Designing a nanobody against the transcriptional antiterminator Rof

The target was Rof from a Gammaproteobacteria bacterium: MGSEYESIDCSTYSEYELAIIWRQRLRLRWRDEDDLDHLEIVRPMDLETLRGEEFLIAQTASKERLRVRLDHILQAITLPEEAPENHSERHQ

The starting nanobody, numbered sequentially like the target, was: EVKLVESGGGLVQPGGSLRLSCAASGSPNIPNTMGWYRQTPGKQRDLVADITIEGLITYGDSVKGRFTISRDNTKNTVYLQMNSLKPEDTAVYYCYGQLSLLASYWGQGTQVTVSS

A model of the two together, with the target as the first chain:
Amino acid sequence: MGSEYESIDCSTYSEYELAIIWRQRLRLRWRDEDDLDHLEIVRPMDLETLRGEEFLIAQTASKERLRVRLDHILQAITLPEEAPENHSERHQ
Amino acid sequence: EVKLVESGGGLVQPGGSLRLSCAASGSPNIPNTMGWYRQTPGKQRDLVADITIEGLITYGDSVKGRFTISRDNTKNTVYLQMNSLKPEDTAVYYCYGQLSLLASYWGQGTQVTVSS
């Protein structure tokens, strides 16, 4: 059971798609195949499906490419671009 | 829809302590992740700490061992205990809450100044 893929929510999958389109920087925490945790700031590049498993393709700040199975992602946080717009008007 | 209300910032001497609080309100949904980022003058915004509703904690490297994040899910409030403060901790500290990957909310920011 350890490595069997579990689909993520469709809404979460769609959010990854949008993050790719917007080139949103993410702080990504995931567990690799050796059960080691990683924490990186990445740019999501693509989503791939292979044999029913879904992967995020992303690039690190050092330009390394990562391929992470979606169900191995422990946390993904969109990063702010600059000072927060928390007082933005409702049409924004 | 989520509103974040921060408190606890201020001026403190090196070696001192401060405790920040941030309460989330205005939505029936509890943010999955809450935490703090900070921005120093002329620099990018850096992670300070965050914590998920299940208790998964992440600290920025520069604050490990000195800062402690905790969360009270019954009050939708996150706390940041800052000990052994240094001048380089001077920044605007922003509370952060995330309902989902693209549904993120930020507080107004509170100034922390560590000055000898």

All structures and outcomes here were computed rather than measured, so every effect on binding is a prediction.

The first mutant carried I57E in the nanobody's CDR2, where the backbone of Ile57 hydrogen-bonded to target Arg29. It ranked about level with the starting sequence, which remained the parent. Glu57 made the same bond, probably because a backbone contact depends little on the side chain.

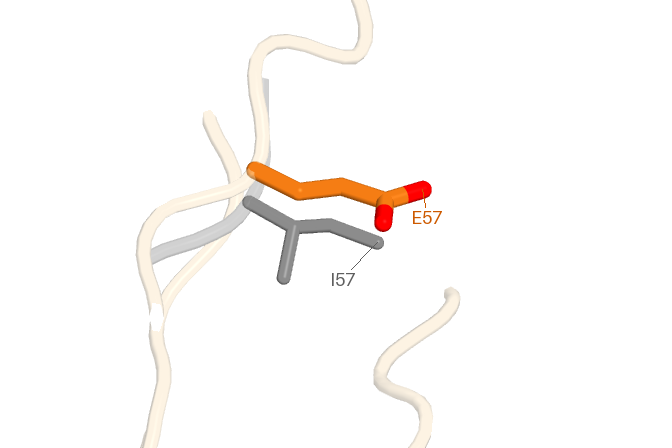
The I57E site, with the old side chain gray and the new one orange; target residues, blue in close-ups, are too distant to appear here. In every panel, a dashed line is a polar contact in that particular model; the text counts only contacts that most of the models share.

The second mutant was D50N/L102M. Asp50 in CDR2 formed a salt bridge with target Arg27 and a hydrogen bond to target Gln75. Leu102 in CDR3 lay against target Glu15 and Leu18, its backbone bonding to the glutamate. The pair ranked far lower, and the model found no reliable binding arrangement. Losing the negative charge was a plausible cause, though the two effects could not be separated.

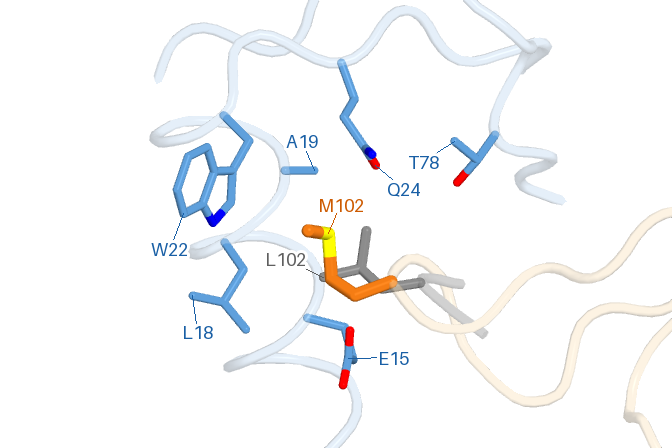
L102M with target Glu15, Leu18, Ala19 and Trp22.

D50R/Q98F changed the same salt-bridging aspartate along with Gln98, a CDR3 residue resting on target Ile77. This mutant ranked far below the parent sequence and could not be placed with confidence. Arg50 might have repelled target Arg27, but Phe98 could also have contributed.

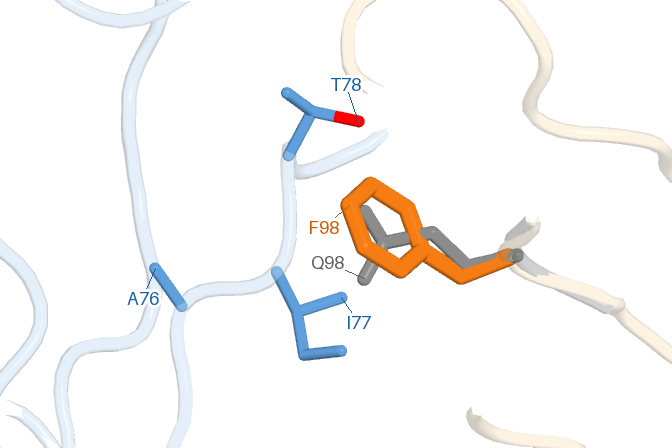
Q98F laid onto the parent's pose, with target Ala76, Ile77 and Thr78.

L56Q/Q98Y replaced CDR2's Leu56, which touched target Arg29, and Gln98 beside target Ile77. A far lower rank followed. With no dependable pose and two simultaneous changes, neither substitution could be assigned the blame.

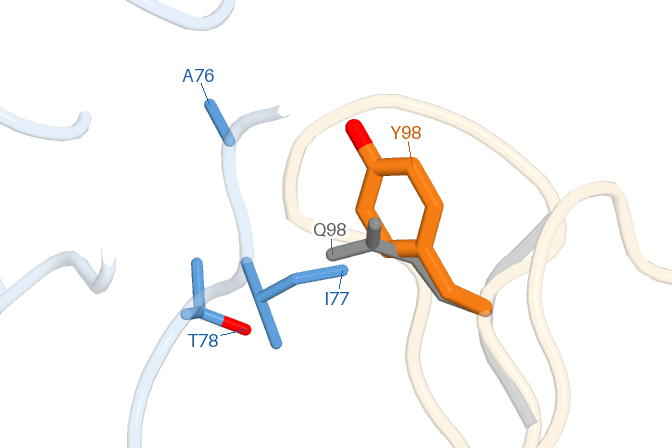
Q98Y superimposed on the parent's pose, near target Ala76, Ile77 and Thr78.

L101R altered CDR3, where Leu101 nestled among target Glu15, Tyr16, Ala76 and Thr78 and hydrogen-bonded through its backbone to Glu15 and Thr78. The mutant ranked far lower, and its placement was uncertain. Despite the nearby glutamate, a long, charged side chain probably suited this partly nonpolar site poorly.

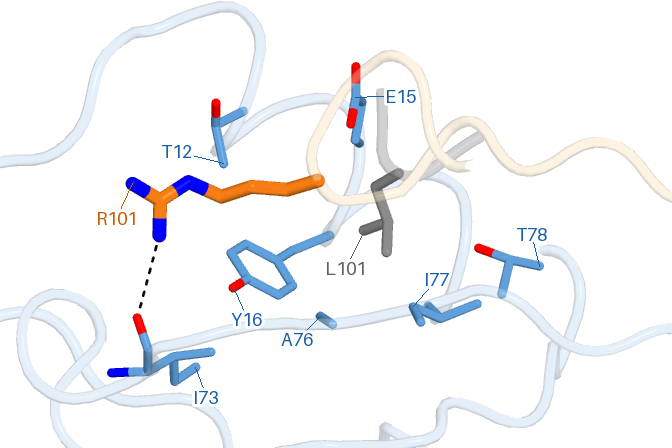
L101R among target Glu15, Tyr16, Ala76 and Thr78.

L101Y put a hydroxyl-bearing aromatic ring in place of the same leucine, next to target Tyr16 and Ala76. It came out far lower than the parent sequence. No trustworthy contacts emerged, although the rigid ring may have needed more room than the site offered.

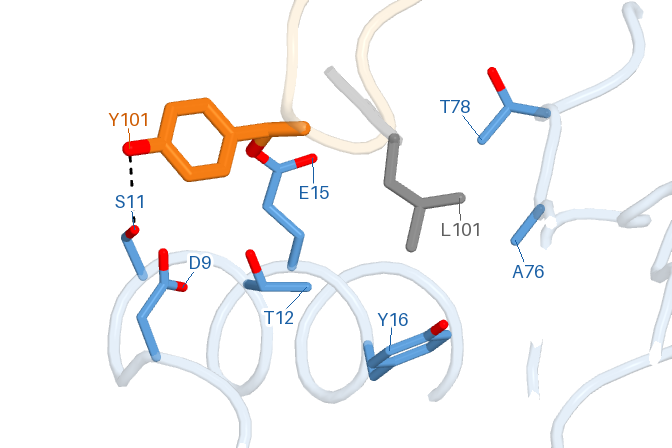
L101Y with target Thr12, Glu15, Tyr16 and Thr78.

With L101N, the leucine packed between the target's helix and strand gave way to a polar residue of similar size. The rank was lower, and the pose unresolved. Burying an amide costs it its bonds to water, so size alone was probably not enough.

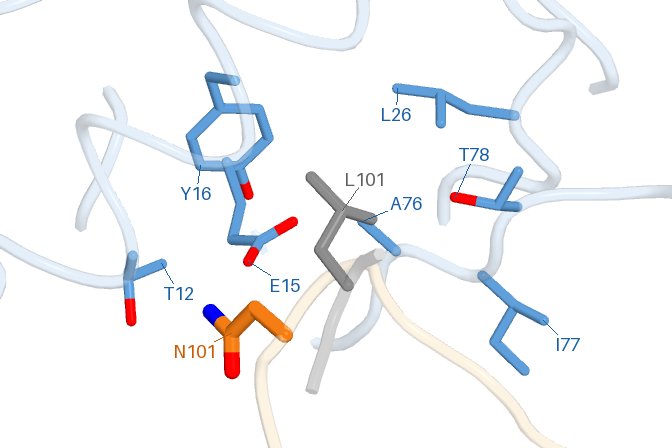
L101N beside target Glu15, Tyr16, Leu26 and Ala76.

Q98I exchanged the glutamine lying on target Ile77 for a branched hydrocarbon. This mutant ranked lower and yielded no convincing complex. A nonpolar side chain was apparently insufficient here, and branching next to the backbone may have been awkward.

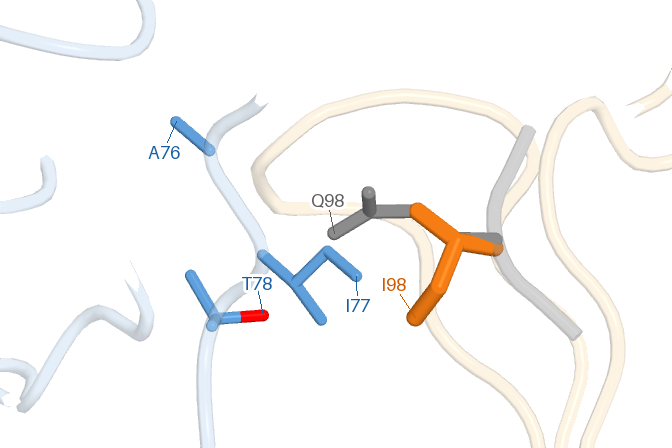
Q98I next to target Ala76, Ile77 and Thr78.

L101F set a purely nonpolar ring where leucine had met target Glu15, Tyr16, Ala76 and Thr78. It ranked lower than the parent sequence, without a well-defined pose. Together with the tyrosine result, this suggested that the site disfavored aromatic bulk.

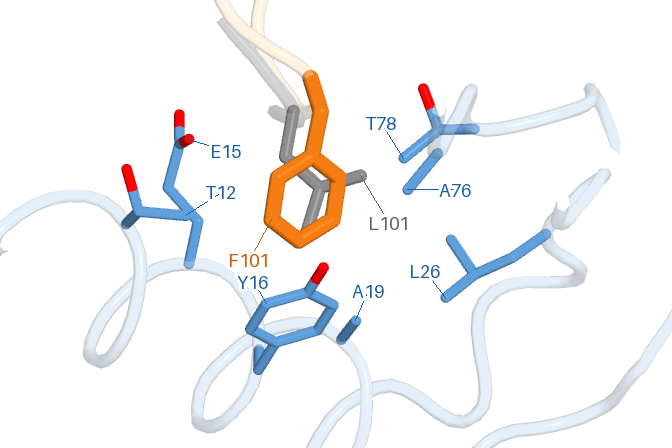
L101F among target Glu15, Tyr16, Ala19 and Leu26.

L101I replaced that leucine, with its packing and its backbone bonds to target Glu15 and Thr78, by its isomer. The mutant ranked higher and became the parent sequence. In a shifted pose, Ile101 kept both bonding partners, pairing backbone to backbone with Thr78, and still packed against target Glu15, Tyr16 and Ala76. Nanobody Tyr96 also gained a hydrogen bond to target Arg27. The site seemed to prefer a medium-sized aliphatic residue, and isoleucine's shape may have seated the loop better.

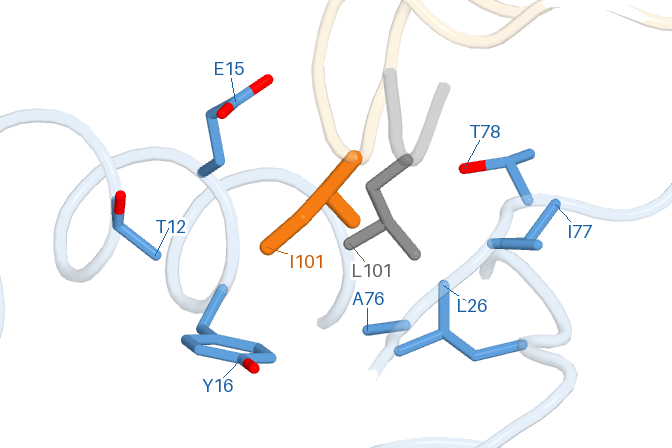
L101I with target Glu15, Tyr16, Ala76 and Thr78.

On this parent, D50Q/T58F changed two CDR2 residues: Asp50, the partner of target Arg27 and Gln75, and Thr58, which hydrogen-bonded to target Arg29 and Gln75. The combination ranked far lower. Its geometry was uncertain, but it removed both a charge and a hydroxyl from a polar patch, and either loss could have mattered.

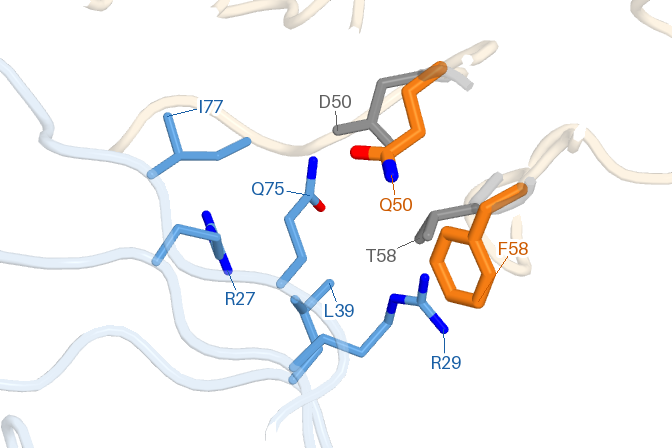
D50Q/T58F facing target Arg27, Arg29, Leu39 and Gln75.

L102I moved the branch point of Leu102, which contacted target Glu15, Leu18 and Ala19 and bonded to Glu15 through its backbone. The result ranked far below the parent sequence, with no reliable fit to the target. Leucine's shape probably matched this helix face better. The exchange that had helped one position earlier did not transfer.

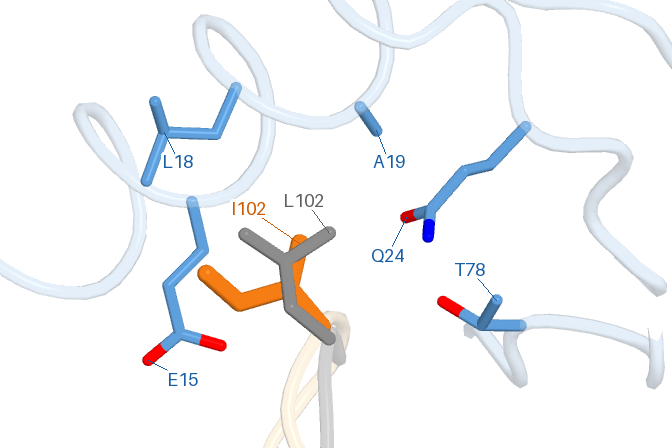
L102I against target Glu15, Leu18 and Ala19.

D50I on its own removed the carboxylate that engaged target Arg27 and Gln75. It ranked far lower, and the nanobody had no settled position. Isoleucine could offer neither a salt bridge nor a side-chain hydrogen bond. Every mutant lacking Asp50 had fallen sharply, consistent with a need for its charge.

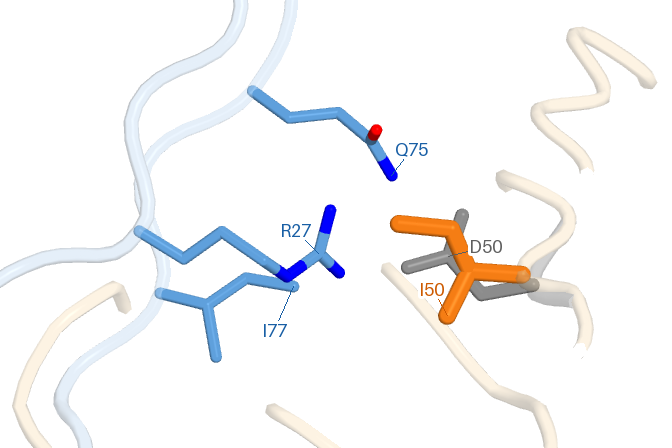
D50I laid onto the parent's pose, with target Arg27, Gln75 and Ile77.

Q98Y/S104Y changed two CDR3 residues. In the current parent, Gln98 touched target Ile77 and hydrogen-bonded to the backbone of target Ala76, while Ser104 only grazed Ile77. This mutant ranked far higher, and both substitutions were carried forward.

The pose shifted, with Tyr98 lying across target Ile77 and Thr78 and bonding to the Thr78 backbone. Tyr104 packed against target Thr78, Pro80 and His91, hydrogen-bonded to the backbone of target Glu81, and paired backbone to backbone with His91. Nanobody Arg45 also bonded to the Glu81 backbone, and Ile101 reached target Ile77. In exchange, nanobody Leu47 lost its packing on target Arg27, and Tyr96 lost its bond to Arg27 and its contact with Ile77.

The two rings probably helped by covering more surface while bonding to exposed backbone, though neither could be credited alone. Q98Y had ranked far lower alongside L56Q, so its result evidently depended on the accompanying substitutions or the parent.

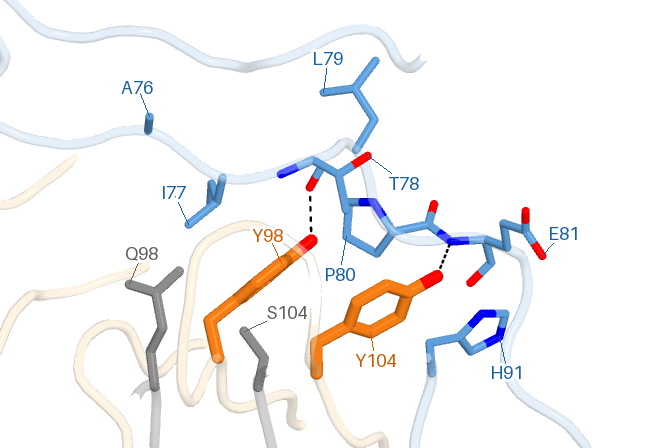
Q98Y/S104Y with target Ile77, Thr78, Pro80, Glu81 and His91.

Y96L replaced a CDR3 tyrosine that by now only brushed target Arg27. It ranked higher and became the parent sequence. Leu96 packed against target Pro80, nanobody Thr58 gained contact with target Arg27, and nanobody Arg45 traded its bond to target Glu81 for one from its own backbone to target Glu82. A smaller nonpolar residue likely fitted beside the proline better than the underused ring had.

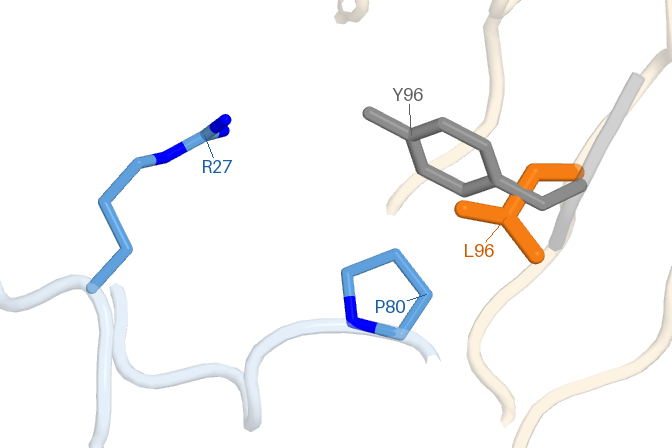
Y96L with target Arg27 and Pro80.

L56A shortened the CDR2 leucine that leaned on target Arg29 and Leu74. The rank was essentially unchanged, and the parent sequence was kept. Ala56 still touched Arg29 but no longer Leu74, while nanobody Thr58 picked up target Leu39. The lost contact was presumably minor or was offset by the new one.

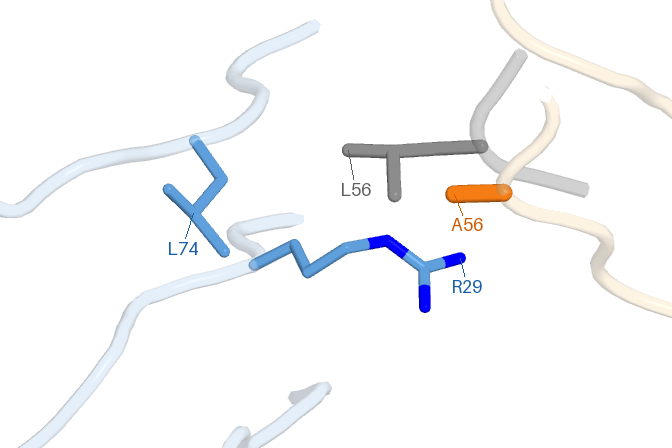
L56A beside target Arg29 and Leu74.

The best design overall carried Y96L/Q98Y/L101I/S104Y, ranked far higher than the start, and had a confidently predicted interface: EVKLVESGGGLVQPGGSLRLSCAASGSPNIPNTMGWYRQTPGKQRDLVADITIEGLITYGDSVKGRFTISRDNTKNTVYLQMNSLKPEDTAVYYCLGYLSILAYYWGQGTQVTVSS

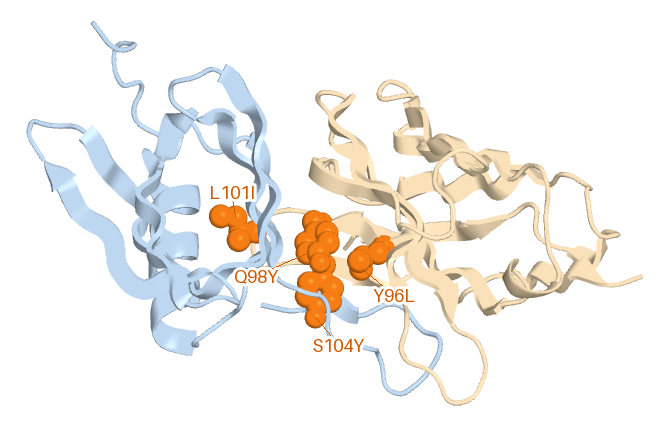
The whole final complex, with the target pale blue, the nanobody pale orange and the side chains that differ from the start as orange spheres.

The predictions favored a binder whose CDR3 spanned Rof's helix around Glu15 and its strand and loop from Ala76 to Glu81. Against the helix, they preferred aliphatic side chains of particular shapes, isoleucine at binder position 101 and leucine at 102, with Ser100 hydrogen-bonding to target Glu15. Along the strand and loop, they favored tyrosines together at binder positions 98 and 104, combining broad packing with bonds to the target backbone, and leucine at 96 against target Pro80. Binder Tyr105 and framework Tyr37, Arg45 and Trp106 extended the modeled interface, although none was varied.

In CDR2, the predictions favored keeping the negative charge of Asp50 opposite target Arg27, with Thr58 bonding to target Arg29, while binder positions 56 and 57 tolerated alanine and glutamate, respectively. They argued against removing Asp50, placing a charged, polar or aromatic residue at 101, or using isoleucine at 98 or 102.